# Designing a minibinder for a Coriobacteriales Ltp-like protein

The target is the putative host cell surface-exposed lipoprotein Ltp-like HTH region domain-containing protein from Coriobacteriales.

Target sequence: MTDWKVTKEATCTETGVREGVCKRCGETIKQETQKKEHTPGDWEIQKDYTISSDGYVTPGVKVQKCKVCGQVLNQQEYTVELTVSQSNALARAASYLDYTSFSYKSLIDQLEFEGFSSEDATFAADHCGADWMVQAEKKARQYMDYSSFSRASLIGQLEFEGFTAEQAAHGADSVGL

Starting binder sequence: MKLTKKEKLKLIMMIQGYLYINGKEPSDEDLEKFVKLVKENKSDDEEIDIDKDELMRLVEKFQ

In silico complex, binder last:
């Protein structure tokens, strides 16, 4: 029988080595030892799910990696389902945006007025796909059709609507003010 | 009702959206809710008195 000594420790990515001396012949014997098992970590998000403006959920990806070497051991899709109220709020936001322009805040205000909760109105505004700079352009043109404005008064009106200072300035620029 | 110029213009925009979606004018109760919403934003401008009939006329004029 040979007394074995580990000369290289195995890891989860590399085999180890043990060495022994044959007591009968005196030769050194090297043997490969098996890799250690991976140690699974917690599930972590590699790619988040996304929600399109028409309410389509594209699944995200979560992974479980080895705590020691970082190798991906397991991979799963993950997703959410919209509530009926979320889907309705998002569809209503799309109808409003098809008709006219809004700031982020004013779209939320409009949806809340119809009886959507603050949470569902905010959800719709976050996922409706509006470009708020483009919305500011459209609203600036609409206000210029209603009344005469200076640059300062148009910016003031757009900010009152709920546009940021940057969005309001962009809107004024877009109509030549 | 008493509104600043900024409040009036925002309110007109909100009522136009309401008319488009619902196909009917807001009730007096609905209008009170709209006015409350627009007044949550601060406005330093001078207020003017405007009645519902004048407001709705402006809403229809600028459709």
């Amino acid at each position: 029988m040979t007394d074995w000594k580990v000369t290289k420790e195995a890891t989860c990515t590399e085999t180890g080595v043990r060495e022994g001396v044959c007591k009968r012949c005196g030769e050194t014997i090297k043997q490969e030892t098996q890799k250690k098992e991976h140690t699974p970590g917690d599930w972590e998000i590699q790619k988040d799910y996304t929600i399109s403006s028409d309410g389509y959920v594209t699944p995200g990806v979560k992974v479980q990696k080895c705590k020691v070497c970082g190798q991906v051991l397991n991979q799963q899709e993950y997703t959410v389902e919209l509530t009926v109220s979320q889907s309705n709020a998002l569809a209503r936001a799309a109808s409003y945006l098809d008709y006219t322009s809004f700031s982020y805040k004013s779209l939320i205000d409009q949806l809340e007025f119809e009886g959507f909760s603050s949470e569902d109105a905010t959800f719709a505004a976050d996922h409706c796909g509006a470009d708020w700079m483009v919305q500011a352009e459209k609203k600036a043109r609409q206000y210029m059709d209603y009344s005469s404005f200076s640059r300062a008064s148009l910016i003031g009106q757009l900010e009152f609507e709920g546009f940021t200072a940057e969005q309001a300035a962009h809107g004024a620029d877009s109509v030549g003010l | 009702m008493k509104l600043t110029k900024k409040e009036k213009l925002k309110l007109i925009m909100m009522i136009q959206g309401y008319l488009y979606i619902n196909g009917k004018e807001p009730s007096d109760e609905d209008l009170e809710k709209f006015v409350k919403l627009v007044k949550e934003n601060k406005s330093d401008d001078e207020e003017i008195d405007i009645d519902k009939d004048e407001l709705m006329r402006l809403v229809e004029k600028f459709q």

All structures and binding effects here are computed predictions, with no experimental measurement behind them.

## The helices facing target Tyr96, Phe113 and Phe160

Q: The starting binder is the first template, the design each variant is built on and compared with. Its Ile21, in helix 1, lies against target Arg92 and Tyr96. What does mutating Ile21 to Asp do?

A: It is predicted to be severely damaging, and no reliable bound arrangement emerges. A short, charged side chain probably cannot replace isoleucine's nonpolar contact, even near an arginine.

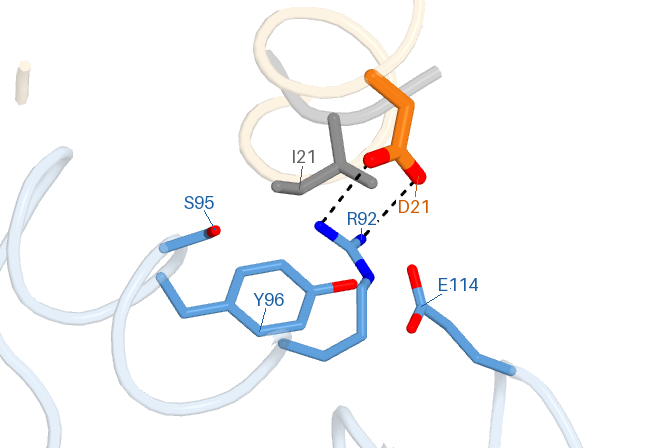
Binder Ile21 (gray) to Asp (orange), with target Arg92, Ser95, Tyr96 and Glu114 in blue. Each close-up shows one of several predicted models, with close polar atoms joined by dashes; only those that persist from model to model count as bonds in the text.

Q: Binder Glu7, in helix 1, touches target Phe160. How does Glu7 to Asp fare together with Ile21 to Thr?

A: Computed binding falls sharply, leaving the binder's placement uncertain. Both side chains shrink and may cover their aromatic partners poorly, but neither mutation can be blamed alone.

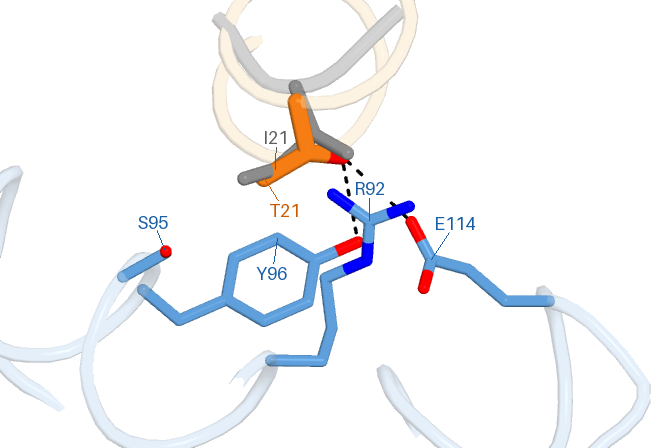
Ile21 to Thr beside target Arg92, Ser95 and Tyr96.

Q: Binder Leu9, in helix 1, meets target Tyr143, Phe149 and Gln157, while Val38, in helix 2, grazes target Phe160. What about Leu9 to Val with Val38 to Thr?

A: The pair is predicted to destabilize the complex. Thr38 settles against Phe160, but Val9 no longer reaches Phe149, suggesting that leucine's length matters.

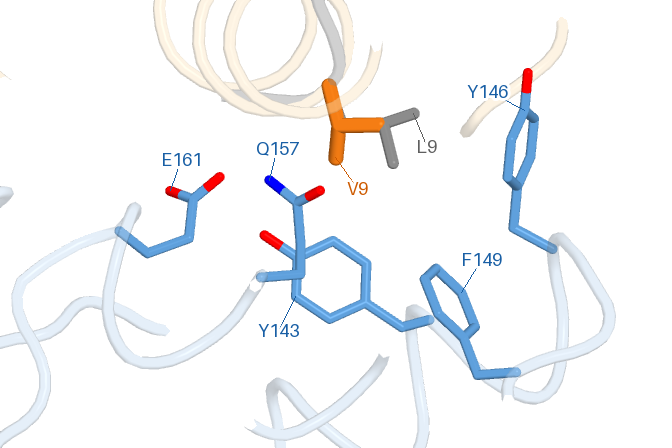
Leu9 to Val among target Tyr143, Phe149 and Gln157.

Q: Binder Lys6, in helix 1, lies along target Gly156, Gln157 and Phe160, and Phe34, in helix 2, meets target Phe113. What follows from Lys6 to Arg with Phe34 to Trp?

A: The variant is predicted to be tolerated, and the template stays. Arg6 keeps lysine's contacts, including a backbone hydrogen bond to Gln157. Trp34 also reaches target Gln110, and binder Asn22 hydrogen-bonds to target Glu114, without evident benefit.

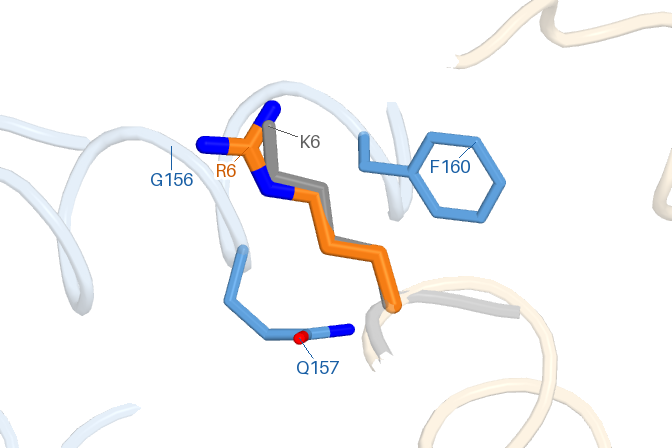
Lys6 to Arg beside target Gly156, Gln157 and Phe160.

Q: Binder Glu7 touches target Phe160, and Lys33, in helix 2, touches target Phe113. How do Glu7 to Arg and Lys33 to Phe fare together?

A: Computed binding drops steeply. No dependable model of the complex results, so contacts cannot show whether the charge reversal or the new ring is responsible.

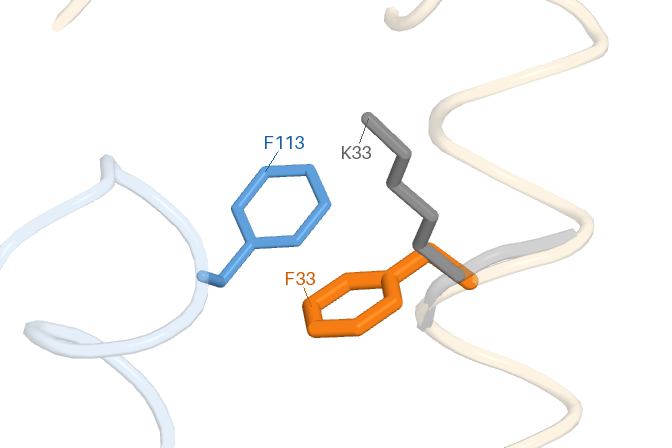
Lys33 to Phe beside target Phe113.

## The surface around target Tyr96 and Tyr99

Q: Binder Gly17, in helix 1, only skims target Tyr96, Tyr99 and Gln110. What does Gly17 to Val do?

A: It is predicted to be advantageous, and this variant becomes the template. Val17 packs against all three residues and target Phe102, probably filling space that glycine leaves empty. Binder Lys5 and Gln16 gain hydrogen bonds, while Met14 loses one.

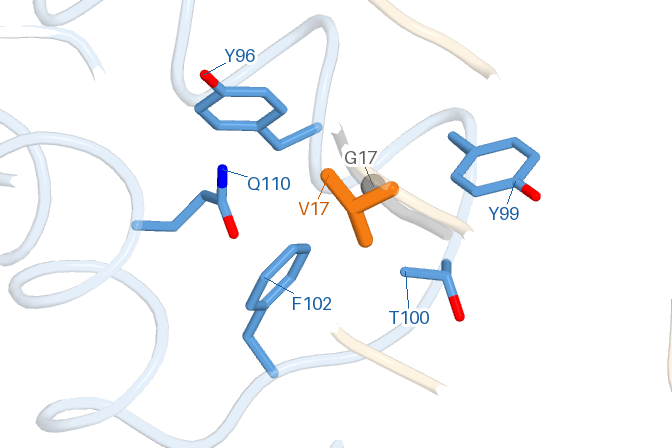
Gly17 to Val among target Tyr96, Tyr99, Phe102 and Gln110.

Q: In helix 1, binder Gln16 hydrogen-bonds to target Tyr146 and, through its backbone, Tyr99. Glu7 still touches target Phe160. What about Glu7 to Arg with Gln16 to Arg?

A: The pair is predicted to destabilize the complex greatly. Arg7 retains its contact, but Arg16 loses both hydrogen bonds and hardly meets the target, and binder Lys5 loses its contacts too. Disruption at position 16 is a plausible cause.

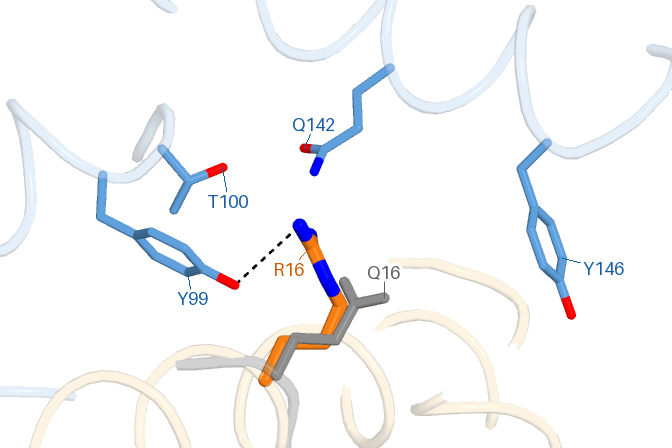
Gln16 to Arg near target Tyr99, Thr100, Gln142 and Tyr146.

Q: In this template, binder Ile21 touches only target Tyr96. What happens with Ile21 to Phe?

A: Computed binding holds steady, so the template is unchanged. The ring adds target Ser95 and Tyr99 as partners, but shifts elsewhere, including lost hydrogen bonds from binder Lys5, may offset this.

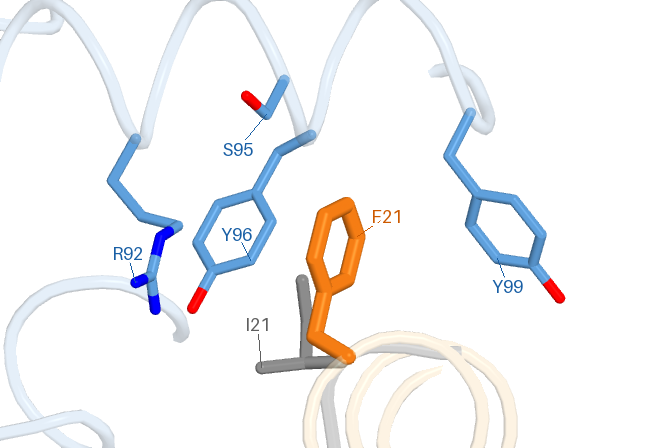
Ile21 to Phe beside target Ser95, Tyr96 and Tyr99.

Q: With binder Ile21 on target Tyr96 and Lys33 on target Phe113, what do Ile21 to Tyr and Lys33 to Trp do?

A: Computed binding goes down. Tyr21 touches target Arg92, Ser95 and Tyr96, and Trp33 stays on Phe113, so the contacts do not explain the loss.

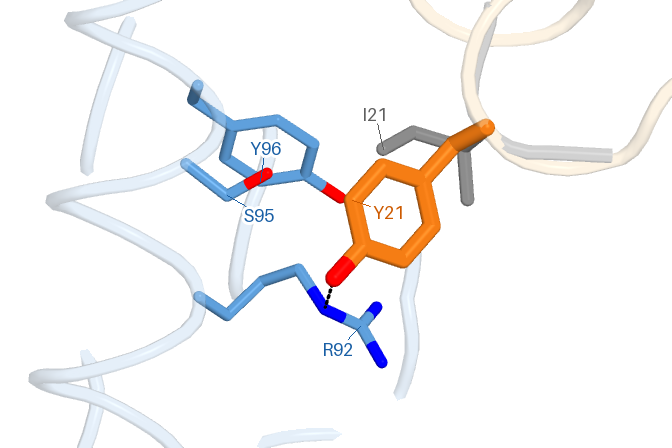
Ile21 to Tyr beside target Arg92, Ser95 and Tyr96.

Q: Starting from those same contacts, what do Ile21 to Phe and Lys33 to Arg do?

A: They are predicted to stabilize the complex, and both enter the template. Phe21 spans target Arg92, Ser95, Tyr96 and Tyr99, while Arg33 rests on target Phe113 and hydrogen-bonds to its backbone. Since Phe21 alone changes little, arginine's hydrogen bond probably contributes, possibly in concert with the ring.

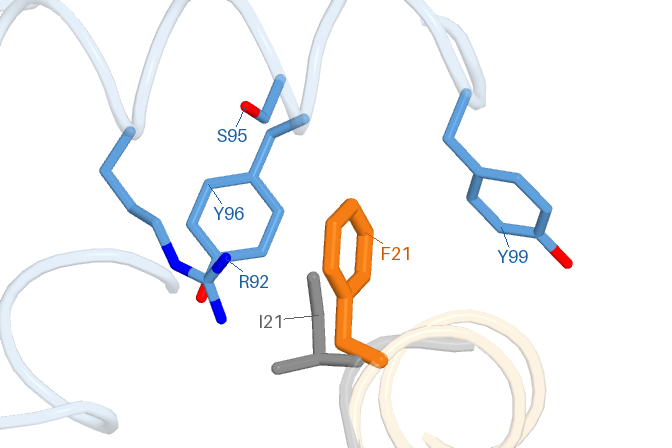
Ile21 to Phe among target Arg92, Ser95, Tyr96 and Tyr99.

## The loop and helices near target Phe113, Tyr146 and Phe160

Q: Binder Phe34 touches target Phe113, and Asn41, in a loop, lies on target Phe160 and hydrogen-bonds to its backbone. How does Phe34 to Leu fare with Asn41 to Arg?

A: Computed binding goes up, and both mutations are carried forward. Leu34 keeps Phe113. Arg41 stays on Phe160 and bonds to the backbone of target Glu159, although it also meets the like-charged target Lys105. A new salt bridge between binder Lys10 and target Glu161 may help, but credit cannot be divided between the mutations.

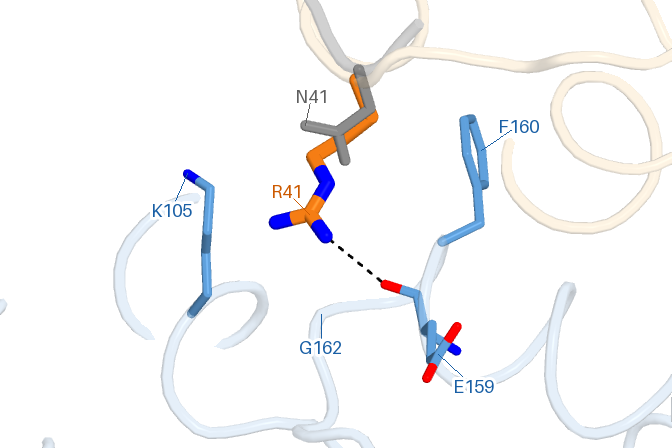
Asn41 to Arg near target Lys105, Glu159 and Phe160.

Q: Binder Glu7 remains against target Phe160. What does Glu7 to Arg do alone?

A: It is predicted to be tolerated, but is not adopted. Arg7 also touches Phe160, suggesting that charge matters little here. This points toward the partner mutations, Phe33 and Arg16, in the earlier losses, although the templates differ.

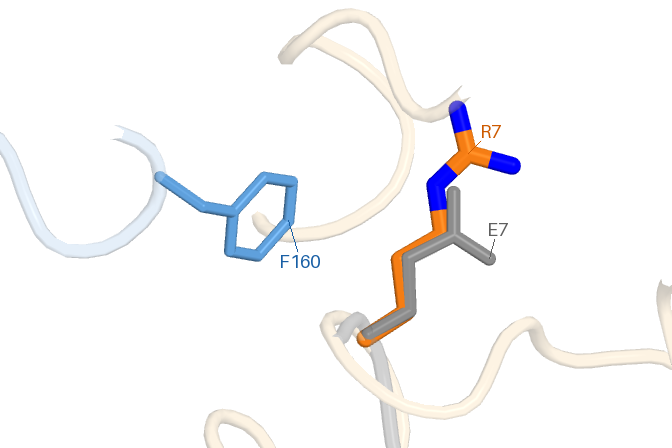
Glu7 to Arg beside target Phe160.

Q: Binder Met13, in helix 1, sits among target Lys139, Gln142, Tyr143 and Tyr146, and Asp30, in helix 2, touches target Phe113. What about Met13 to Leu with Asp30 to Ile?

A: Computed binding barely moves, and the template stands. Leu13 keeps all four partners, probably because it offers similar nonpolar bulk. Ile30 only brushes Phe113.

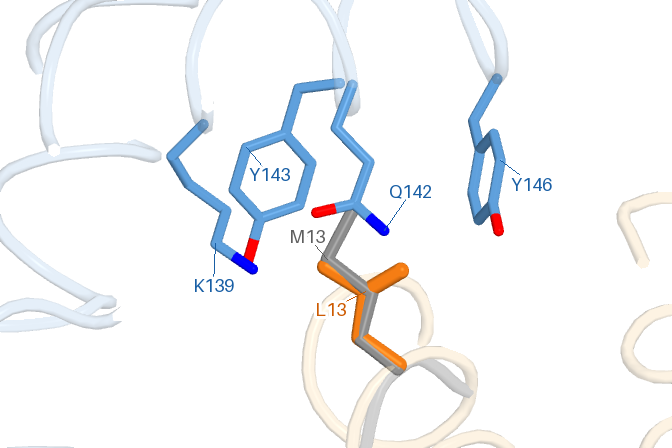
Met13 to Leu among target Lys139, Gln142, Tyr143 and Tyr146.

Q: Binder Leu34 leans on target Phe113. What follows from Leu34 to Gln?

A: The mutation is predicted to be neutral, so leucine stays. Gln34 preserves the contact, suggesting that this position does not demand a hydrophobic residue.

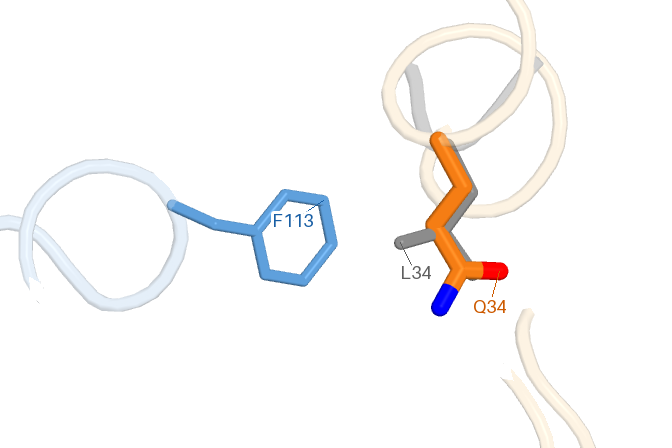
Leu34 to Gln beside target Phe113.

Q: Binder Lys5, in helix 1, hydrogen-bonds to target Ser147 and the backbone of Ser148, while Asp30 touches target Phe113. What do Lys5 to Phe and Asp30 to Leu do?

A: The pair is predicted to be highly damaging. Leu30 keeps its contact, but Phe5 trades both hydrogen bonds for packing against target Phe149. Binder Lys10 switches its salt bridge from target Glu161 to Asp109, and binder Gln16 loses its bond to target Tyr99. This wider shift may matter, since Ile21 to Phe alone also breaks the Lys5 bonds without a net cost.

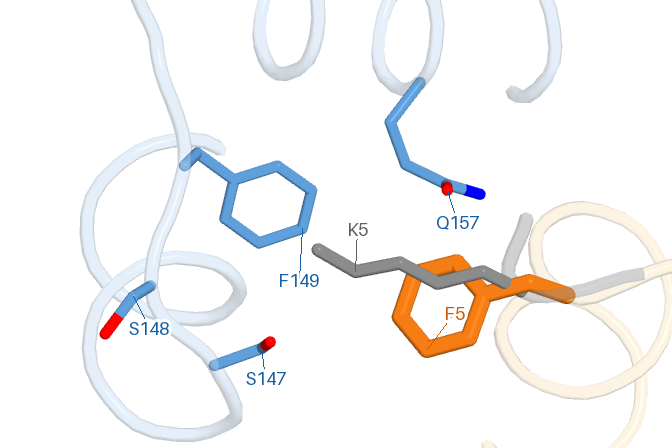
Lys5 to Phe near target Ser147, Ser148 and Phe149.

Q: Binder Phe21 covers target Arg92, Ser95, Tyr96 and Tyr99. How does Phe21 to Met fare?

A: Computed binding is about the same, and phenylalanine is retained. Met21 reaches only Arg92 and Tyr96, so nonpolar contact with those two may suffice.

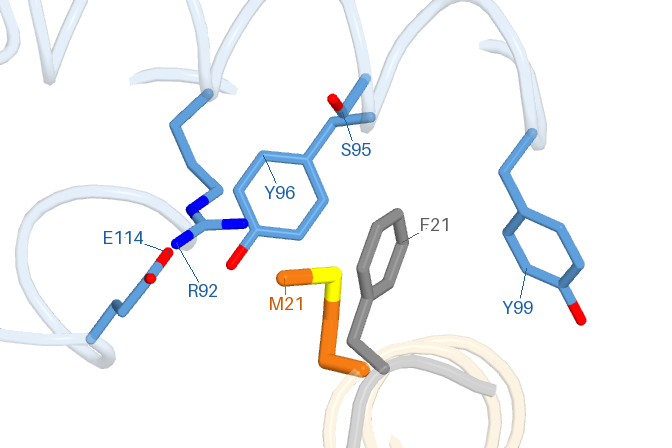
Phe21 to Met beside target Arg92, Ser95, Tyr96 and Tyr99.

Q: Binder Met13 touches target Lys139, Gln142, Tyr143 and Tyr146, and Val38 now rests on target Phe160. What about Met13 to Ala with Val38 to Tyr?

A: The variant is predicted to destabilize the complex. Tyr38 keeps Phe160 and adds a hydrogen bond to target Asp109, but Ala13 scarcely reaches methionine's partners. Lost packing is a likely cause, though neither mutation is tested alone.

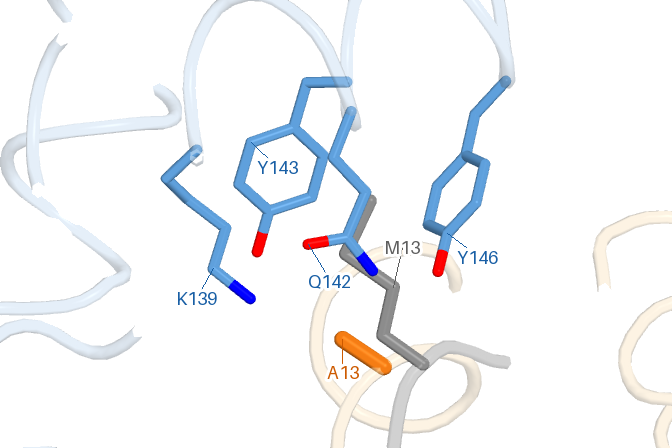
Met13 to Ala among target Lys139, Gln142, Tyr143 and Tyr146.

## The whole interface

The best design carries Gly17 to Val, Ile21 to Phe, Lys33 to Arg, Phe34 to Leu and Asn41 to Arg. Its predicted binding is far better than the starting binder's, and its interface is modelled with confidence.

Final binder sequence: MKLTKKEKLKLIMMIQVYLYFNGKEPSDEDLERLVKLVKERKSDDEEIDIDKDELMRLVEKFQ

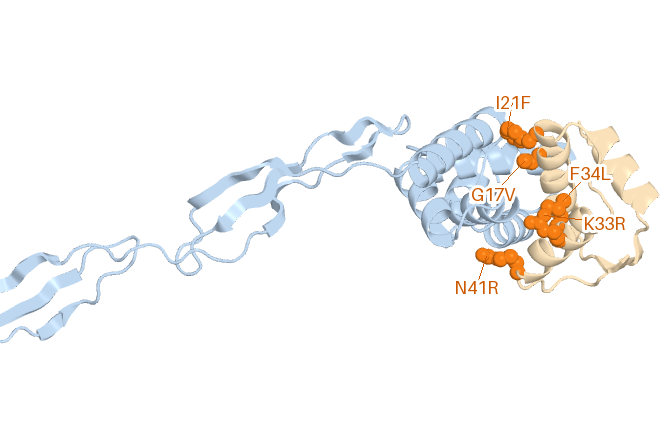
The final complex, with the target in pale blue, the binder in pale orange and the mutated side chains as orange spheres.

The predictions favor nonpolar side chains along binder helix 1 that cover the target's aromatic rings: leucine at 9 and methionine or leucine at 13 against target Tyr143 and Tyr146, and valine at 17 and phenylalanine or methionine at 21 against target Tyr96. Val17 is the only mutation predicted to help when made alone.

Around this core, they favor polar residues that make hydrogen bonds or salt bridges: binder Lys5, Lys10, Gln16, Arg33 and, as tested with Leu34, Arg41. Positions 7 and 34 appear permissive.

They disfavor aspartate at 21. On the less certain evidence of paired mutations, they also argue against threonine at 21, smaller side chains at 9 and 13, aromatic rings at 5 and 33, and arginine at 16.